Target, a carrier domain-containing protein from Orrella dioscoreae: MPASAADTTTLTSVLQEEIAAALGVPHAALQEPDTRTLRERGLTSLQAIRVQYRVEERSGVQLGLADLLDASDLPALAQRLAGAPTPALPLQE

Starting antibody Fv: VH: QVQLVQSGAEVKKPGASVKVSCKAFGYTFTISAIHWVRQAPGQGLEWVGWILPLLDLFRYAQKFQGRVTMTRDTSISTAYMELSRLRSDDTAVYYCARDNYWSGVEFDSWGQGTMVTVSS VL: DIQMTQSPSSVSASVGDRVTIACQASQYVSNYVNWYQQRPGKAPQLLIYKASSLHSGVPSRFSGSGSGTDFTLTINSLQPEDFATYYCQQNSRSPRTFGGGTKLEIK

Co-folded model of the target and the binder:
Amino acid sequence: MPASAADTTTLTSVLQEEIAAALGVPHAALQEPDTRTLRERGLTSLQAIRVQYRVEERSGVQLGLADLLDASDLPALAQRLAGAPTPALPLQE
Amino acid sequence: QVQLVQSGAEVKKPGASVKVSCKAFGYTFTISAIHWVRQAPGQGLEWVGWILPLLDLFRYAQKFQGRVTMTRDTSISTAYMELSRLRSDDTAVYYCARDNYWSGVEFDSWGQGTMVTVSS
Amino acid sequence: DIQMTQSPSSVSASVGDRVTIACQASQYVSNYVNWYQQRPGKAPQLLIYKASSLHSGVPSRFSGSGSGTDFTLTINSLQPEDFATYYCQQNSRSPRTFGGGTKLEIK
Repeated sequence: MPASAADTTTLTSVLQEEIAAALGVPHAALQEPDTRTLRERGLTSLQAIRVQYRVEERSGVQLGLADLLDASDLPALAQRLAGAPTPALPLQE
Repeated sequence: QVQLVQSGAEVKKPGASVKVSCKAFGYTFTISAIHWVRQAPGQGLEWVGWILPLLDLFRYAQKFQGRVTMTRDTSISTAYMELSRLRSDDTAVYYCARDNYWSGVEFDSWGQGTMVTVSS
Repeated sequence: DIQMTQSPSSVSASVGDRVTIACQASQYVSNYVNWYQQRPGKAPQLLIYKASSLHSGVPSRFSGSGSGTDFTLTINSLQPEDFATYYCQQNSRSPRTFGGGTKLEIK
């Protein structure tokens, strides 16, 4: 699958790194399943702005403030932002 | 009332540099990115890049990489765009525009534009 | 870079007409498309953001639609003050890119 906009794994990693840095938590904490939004996990609006622009600086992808704060599933957010035309089925449930 | 006020018109020779300023009023300067967009006479709009004053972060269009520098002075709520090694096809009106922090809406306010003319 | 192809490049219409302007992105941009109006000698002004949301203070005769790659600006009941050039712009990715513009001339 050569979906050029679908480097979702790289974008997920960038999101996890920048959010972890903003929250002051280990990177691994963002890799674990969680049903809470980032707002509920304590990401403030100022921290979210920092994440927005650092993510765009690194990836070139524009990240909306509300989309970030209301996100709970970072791989899903990355998928939407990458705009993959036909998502590979990433899980074999 | 959000307002962006730009410096005046500039006439430059090829090979020179120009620095355009954009002073912000009516909002918290540091938390909203400033974009720079140019328009050659009779032509469309071309994005140059953005700067986020809070973190001194920036990203430039590839076309301008190595020739453009965006800076800011937070004490006077002013953003700057400097373009070096000017050539005649850099003749354009240069606009600054901001993002709205609360809505995330890009380019909701624009400066009046600064005409930069590059001629021999 | 994402190319934005805008059509038509110009249109001539009468007051009261309905005008439709199209914009196509070379890649998927979701709904991250803005529309701007630029009057001669003035800076652009935001009309529509996120493909279909009307910016504050913009008359309701303006509307936007589309998602993915195909986008439309519609002006219902055209007024004399709508004589201007209109641009679409994607803000899904850097660099931000604009359509080539549509000059609307009032007959």

The site centered on a target helix bearing Ile49, Arg50, Tyr53, Arg54, Glu56 and Glu57, followed by a loop containing Gly60 and Gln62. VH covered the helix, mainly through CDR-H2, while CDR-L3 of VL met Glu56 and the loop.

All structures and outcomes described here were predicted by a model, and none was measured. Numbering is sequential along each chain, and residues not marked VH or VL belong to the target.

## VH Tyr101Trp

Replacing VH tyrosine 101 with tryptophan left predicted binding about unchanged. The tyrosine lay against Ser45 and Ile49, whereas the larger ring kept Ile49 and reached Leu65 instead. This exchange, along with new hydrogen bonds elsewhere, apparently brought no net benefit, and the starting design remained the parent sequence.

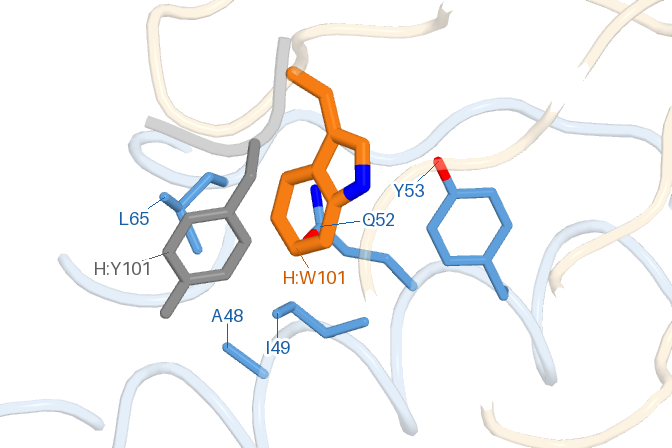
VH tyrosine 101 (gray) to tryptophan (orange), with the old binder overlaid on the new pose, beside target Ile49, Tyr53 and Leu65 (blue). Each close-up shows one of several predicted models, with close polar atoms joined by dashes; a bond that most other predictions lack is treated as absent in the text.

## VL Arg96Asn

VL arginine 96 to asparagine was computed to be roughly neutral and was not kept. A salt bridge to Glu56 and packing against Gln62 gave way to a hydrogen bond with Gln62. The pose shifted and VH Arg59 paired with Glu56, which may have compensated.

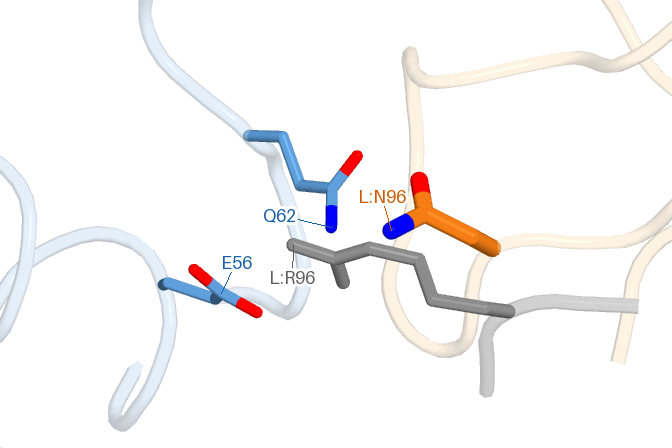
VL arginine 96 to asparagine, with target Glu56 and Gln62.

## VH Leu55Glu

With VH leucine 55 to glutamate, the modelled interface improved. Leucine had simply rested against Arg50. Glutamate preserved that packing and formed salt bridges with both Arg50 and Arg54, so the gain probably came from matching this positive patch with a negative charge. The mutant became the parent sequence.

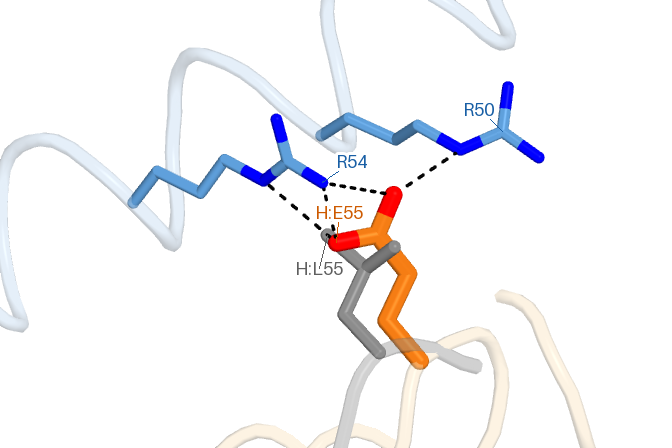
VH leucine 55 to glutamate, with target Arg50 and Arg54.

## VL Ser92Val

VL serine 92 to valine reduced predicted binding, and serine was retained. Both residues made the same backbone-to-backbone hydrogen bond with Gln62, so the contacts did not explain the loss.

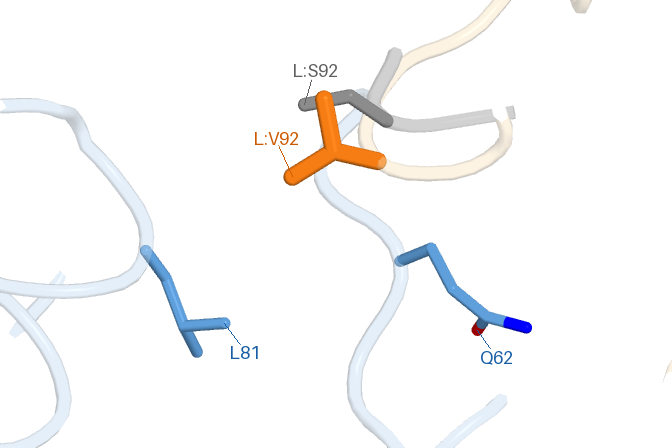
VL serine 92 to valine, near target Gln62 and Leu81.

## VH Leu52Asp

VH leucine 52 to aspartate was computed to be highly unfavorable. In the parent sequence, leucine packed against Ile49 and Tyr53, but the mutant could not be placed reliably on the target. Burying a carboxylate against this largely nonpolar surface would probably strip it of water while offering little in return.

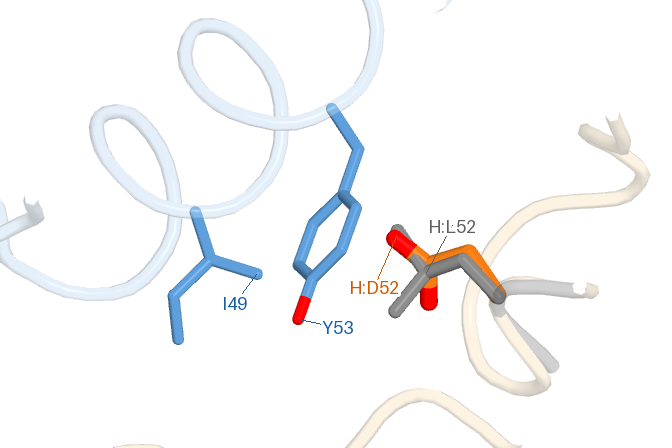
VH leucine 52 to aspartate, overlaid on the parent pose beside target Ile49 and Tyr53.

## VH Glu55Arg

The modelled interface deteriorated sharply with VH glutamate 55 to arginine. Glutamate had paired with Arg50 and Arg54, and reversing its charge left no dependable pose. Repulsion from those arginines was the likely cause, consistent with the earlier benefit of an acid here.

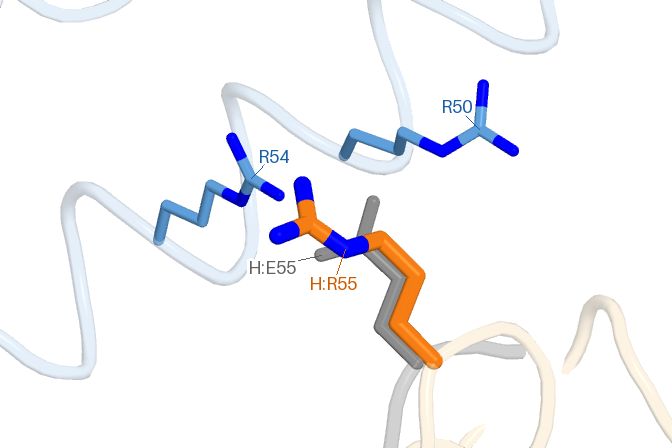
VH glutamate 55 to arginine, overlaid on the parent pose beside target Arg50 and Arg54.

## VL Ser92Asp

For VL serine 92 to aspartate, predicted binding was greatly reduced. Serine had bonded to Gln62 through its backbone, while the mutant's placement was too uncertain for contacts to be assigned. One possibility is that a charge was poorly tolerated near the hydrophobic Leu81.

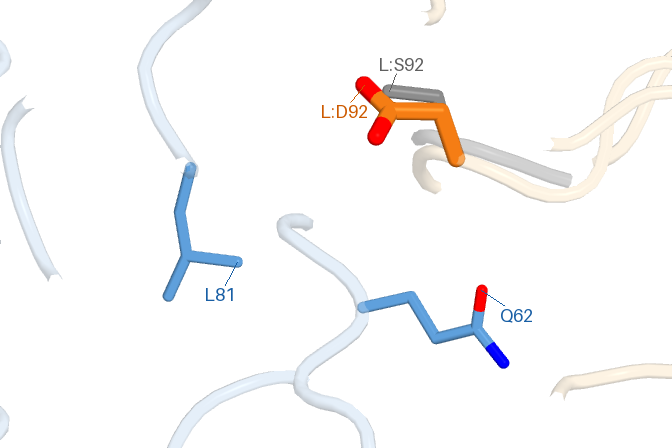
VL serine 92 to aspartate, overlaid on the parent pose near target Gln62 and Leu81.

## VH Leu54Asn

VH leucine 54 to asparagine was expected to hurt binding and was set aside. Leucine touched Leu46 and Arg50, whereas asparagine made no lasting contact. The salt bridge from VH Glu55 to Arg54 also disappeared, as did packing of VH Leu57 against Tyr53, suggesting that the nonpolar side chain had helped seat CDR-H2.

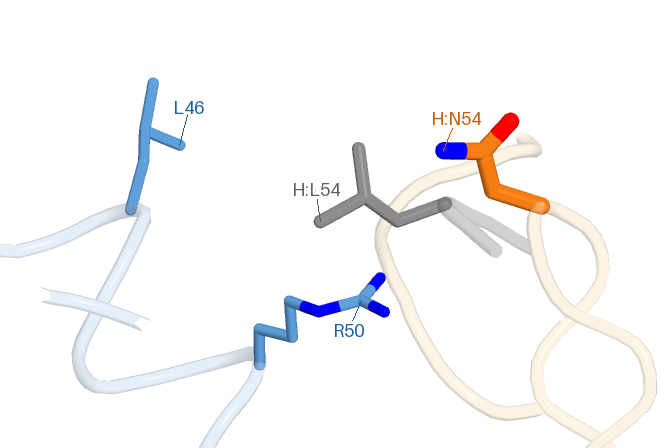
VH leucine 54 to asparagine, with target Leu46 and Arg50.

## VL Arg93Met

Predicted binding was essentially unchanged by VL arginine 93 to methionine. Arginine donated a hydrogen bond to the backbone of Ala82, while methionine only grazed Gly60, Val61 and Gln62. That bond therefore seemed to contribute little, although arginine stayed in the parent sequence.

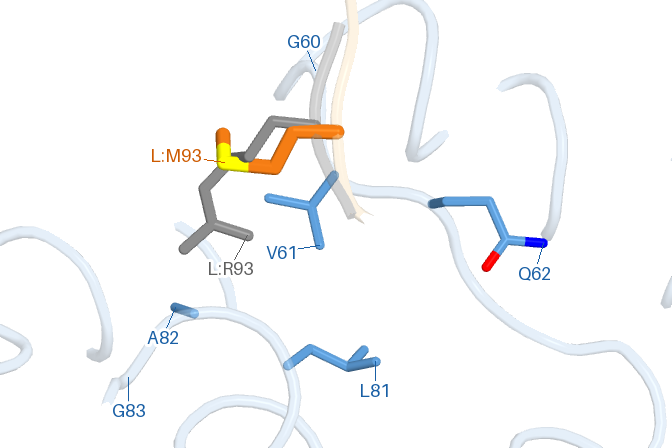
VL arginine 93 to methionine, with target Gly60 to Gln62 and Leu81 to Gly83.

## VH Trp50Tyr

With VH tryptophan 50 to tyrosine, the modelled interface deteriorated. Tryptophan spanned Tyr53, Glu56 and Glu57 and hydrogen-bonded to Glu56. Tyrosine still met Tyr53 and Glu56 but lost the bond and the Glu57 contact, and VH Leu54 and VH Leu57 lost packing too. The smaller ring probably could not reproduce the indole's combination of breadth and a well-placed donor.

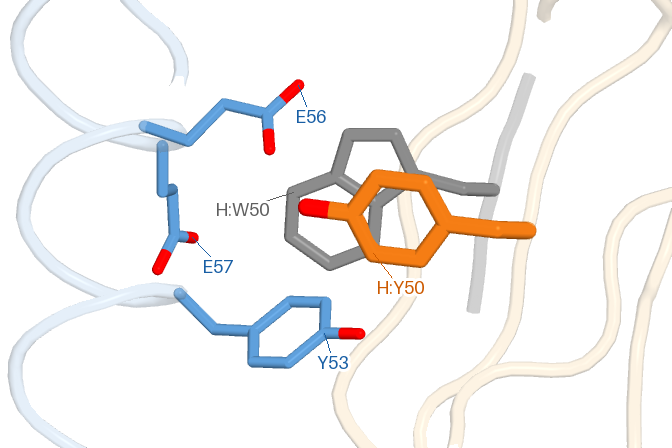
VH tryptophan 50 to tyrosine, with target Tyr53, Glu56 and Glu57.

## VH Glu55Asp

VH glutamate 55 to aspartate made little difference to predicted binding. The shorter acid kept the packing and salt bridge with Arg50 but no longer paired with Arg54. A negative charge beside Arg50 thus appeared to matter more than reaching both arginines. Glutamate was retained.

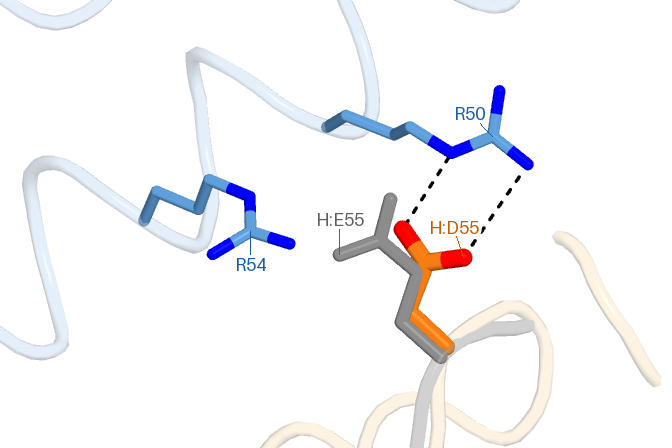
VH glutamate 55 to aspartate, with target Arg50 and Arg54.

## VH Leu52Phe

VH leucine 52 to phenylalanine was computed to be favorable and entered the parent sequence. Both side chains lay against Ile49 and Tyr53, and some neighboring contacts with Leu46 and Ile49 were lost, so the contacts alone did not account for the gain. The broad aromatic ring may have fitted this nonpolar surface more closely.

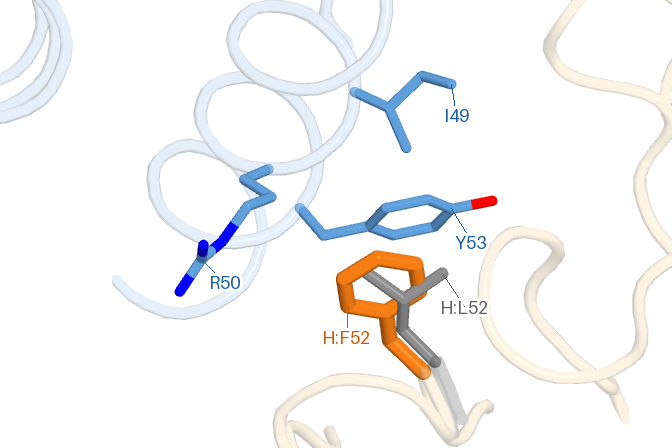
VH leucine 52 to phenylalanine, with target Ile49, Arg50 and Tyr53.

## VL Ser92Leu

VL serine 92 to leucine left predicted binding about level and was not adopted. The backbone bond to Gln62 persisted, and leucine added contact with Leu81. Since this larger residue was tolerated, valine's earlier penalty may have reflected its branching close to the backbone more than its size.

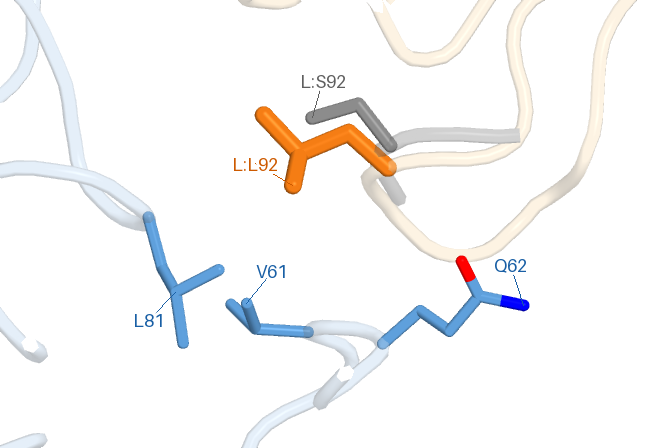
VL serine 92 to leucine, with target Val61, Gln62 and Leu81.

## VH Phe52Asn

Predicted binding was reduced by VH phenylalanine 52 to asparagine. Where the ring had covered Ile49 and Tyr53, asparagine scarcely reached Ile49. The pose shifted, VH Ala33 lost its hold on Tyr53, and VH Trp50 lost its hydrogen bond to Glu56. Together with the aspartate mutant, this pointed to a need for hydrophobic bulk here.

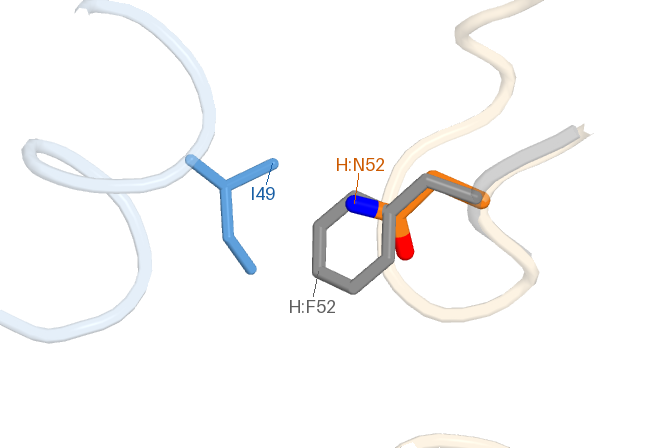
VH phenylalanine 52 to asparagine, with the old binder overlaid on the new pose, beside target Ile49.

## VH Val105Asn

With VH valine 105 to asparagine, the modelled interface improved greatly, and the replacement was carried forward. Valine had made no consistent contact with the target. Asparagine hydrogen-bonded to Gln52 and Gln62 and packed against the latter. An amide can both donate and accept hydrogen bonds, which probably suited it to these glutamines. Nearby CDR-H3 contacts changed as well: VH Tyr101 traded Gln52 for Ile49 and Leu65, and VH Glu106 gave up its bond to Gln62.

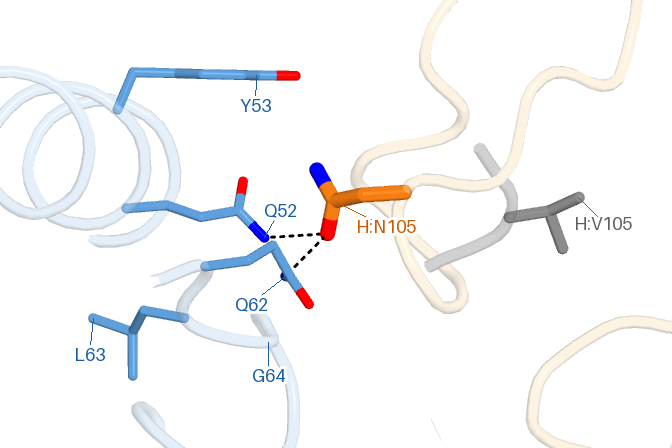
VH valine 105 to asparagine, with the old binder overlaid on the new pose, beside target Gln52, Tyr53 and Gln62.

## VL Ser92Leu with VH Asn105

In the new parent sequence, VL serine 92 to leucine was again computed to be about neutral. The backbone bond to Gln62 survived, this time without added packing against Leu81. The useful interaction at this position appeared to come from the main chain, and serine stayed.

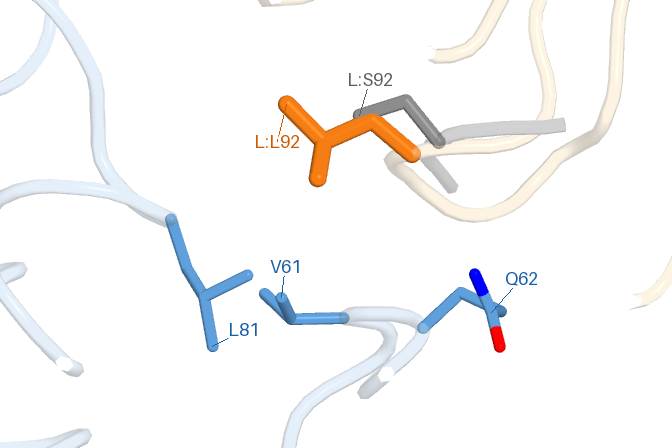
VL serine 92 to leucine, near target Val61, Gln62 and Leu81.

## What the predictions favored

The best design overall: VH: QVQLVQSGAEVKKPGASVKVSCKAFGYTFTISAIHWVRQAPGQGLEWVGWIFPLEDLFRYAQKFQGRVTMTRDTSISTAYMELSRLRSDDTAVYYCARDNYWSGNEFDSWGQGTMVTVSS VL: DIQMTQSPSSVSASVGDRVTIACQASQYVSNYVNWYQQRPGKAPQLLIYKASSLHSGVPSRFSGSGSGTDFTLTINSLQPEDFATYYCQQNSRSPRTFGGGTKLEIK

It carried three VH replacements: leucine 55 to glutamate, leucine 52 to phenylalanine and valine 105 to asparagine. Its predicted binding was greatly improved over the start, and its interface was modelled with confidence.

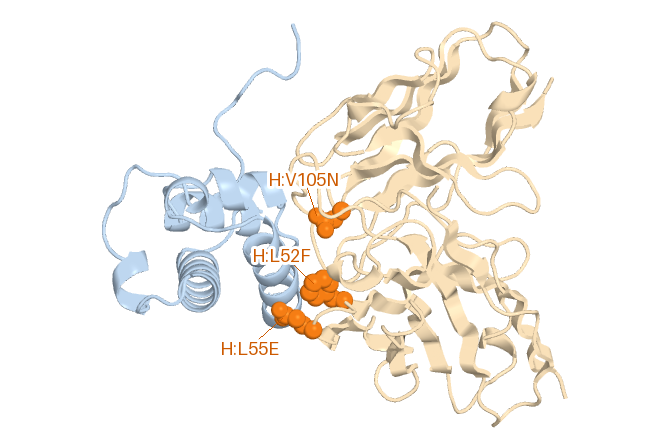
The final complex, with the target in pale blue, the binder in pale orange and the side chains that differ from the start as orange spheres.

The predictions favored hydrophobic cover for the target helix: phenylalanine at VH 52 over Ile49 and Tyr53, tryptophan at VH 50 across Tyr53, Glu56 and Glu57, and leucine at VH 54 against Arg50. Beside this core, they favored an acid at VH 55, either glutamate or aspartate, facing the Arg50 and Arg54 patch. Asparagine at VH 105, bridging Gln52 and Gln62, gave the largest computed gain.

CDR-L3 held the target loop through backbone hydrogen bonds from VL Ser92 and VL Ser94. Serine and leucine served about equally at VL 92, and the arginines at VL 93 and VL 96 each tolerated the one replacement tried. The predictions argued against a positive charge at VH 55, small polar residues at VH 52 or VH 54, tyrosine at VH 50, and valine or especially aspartate at VL 92.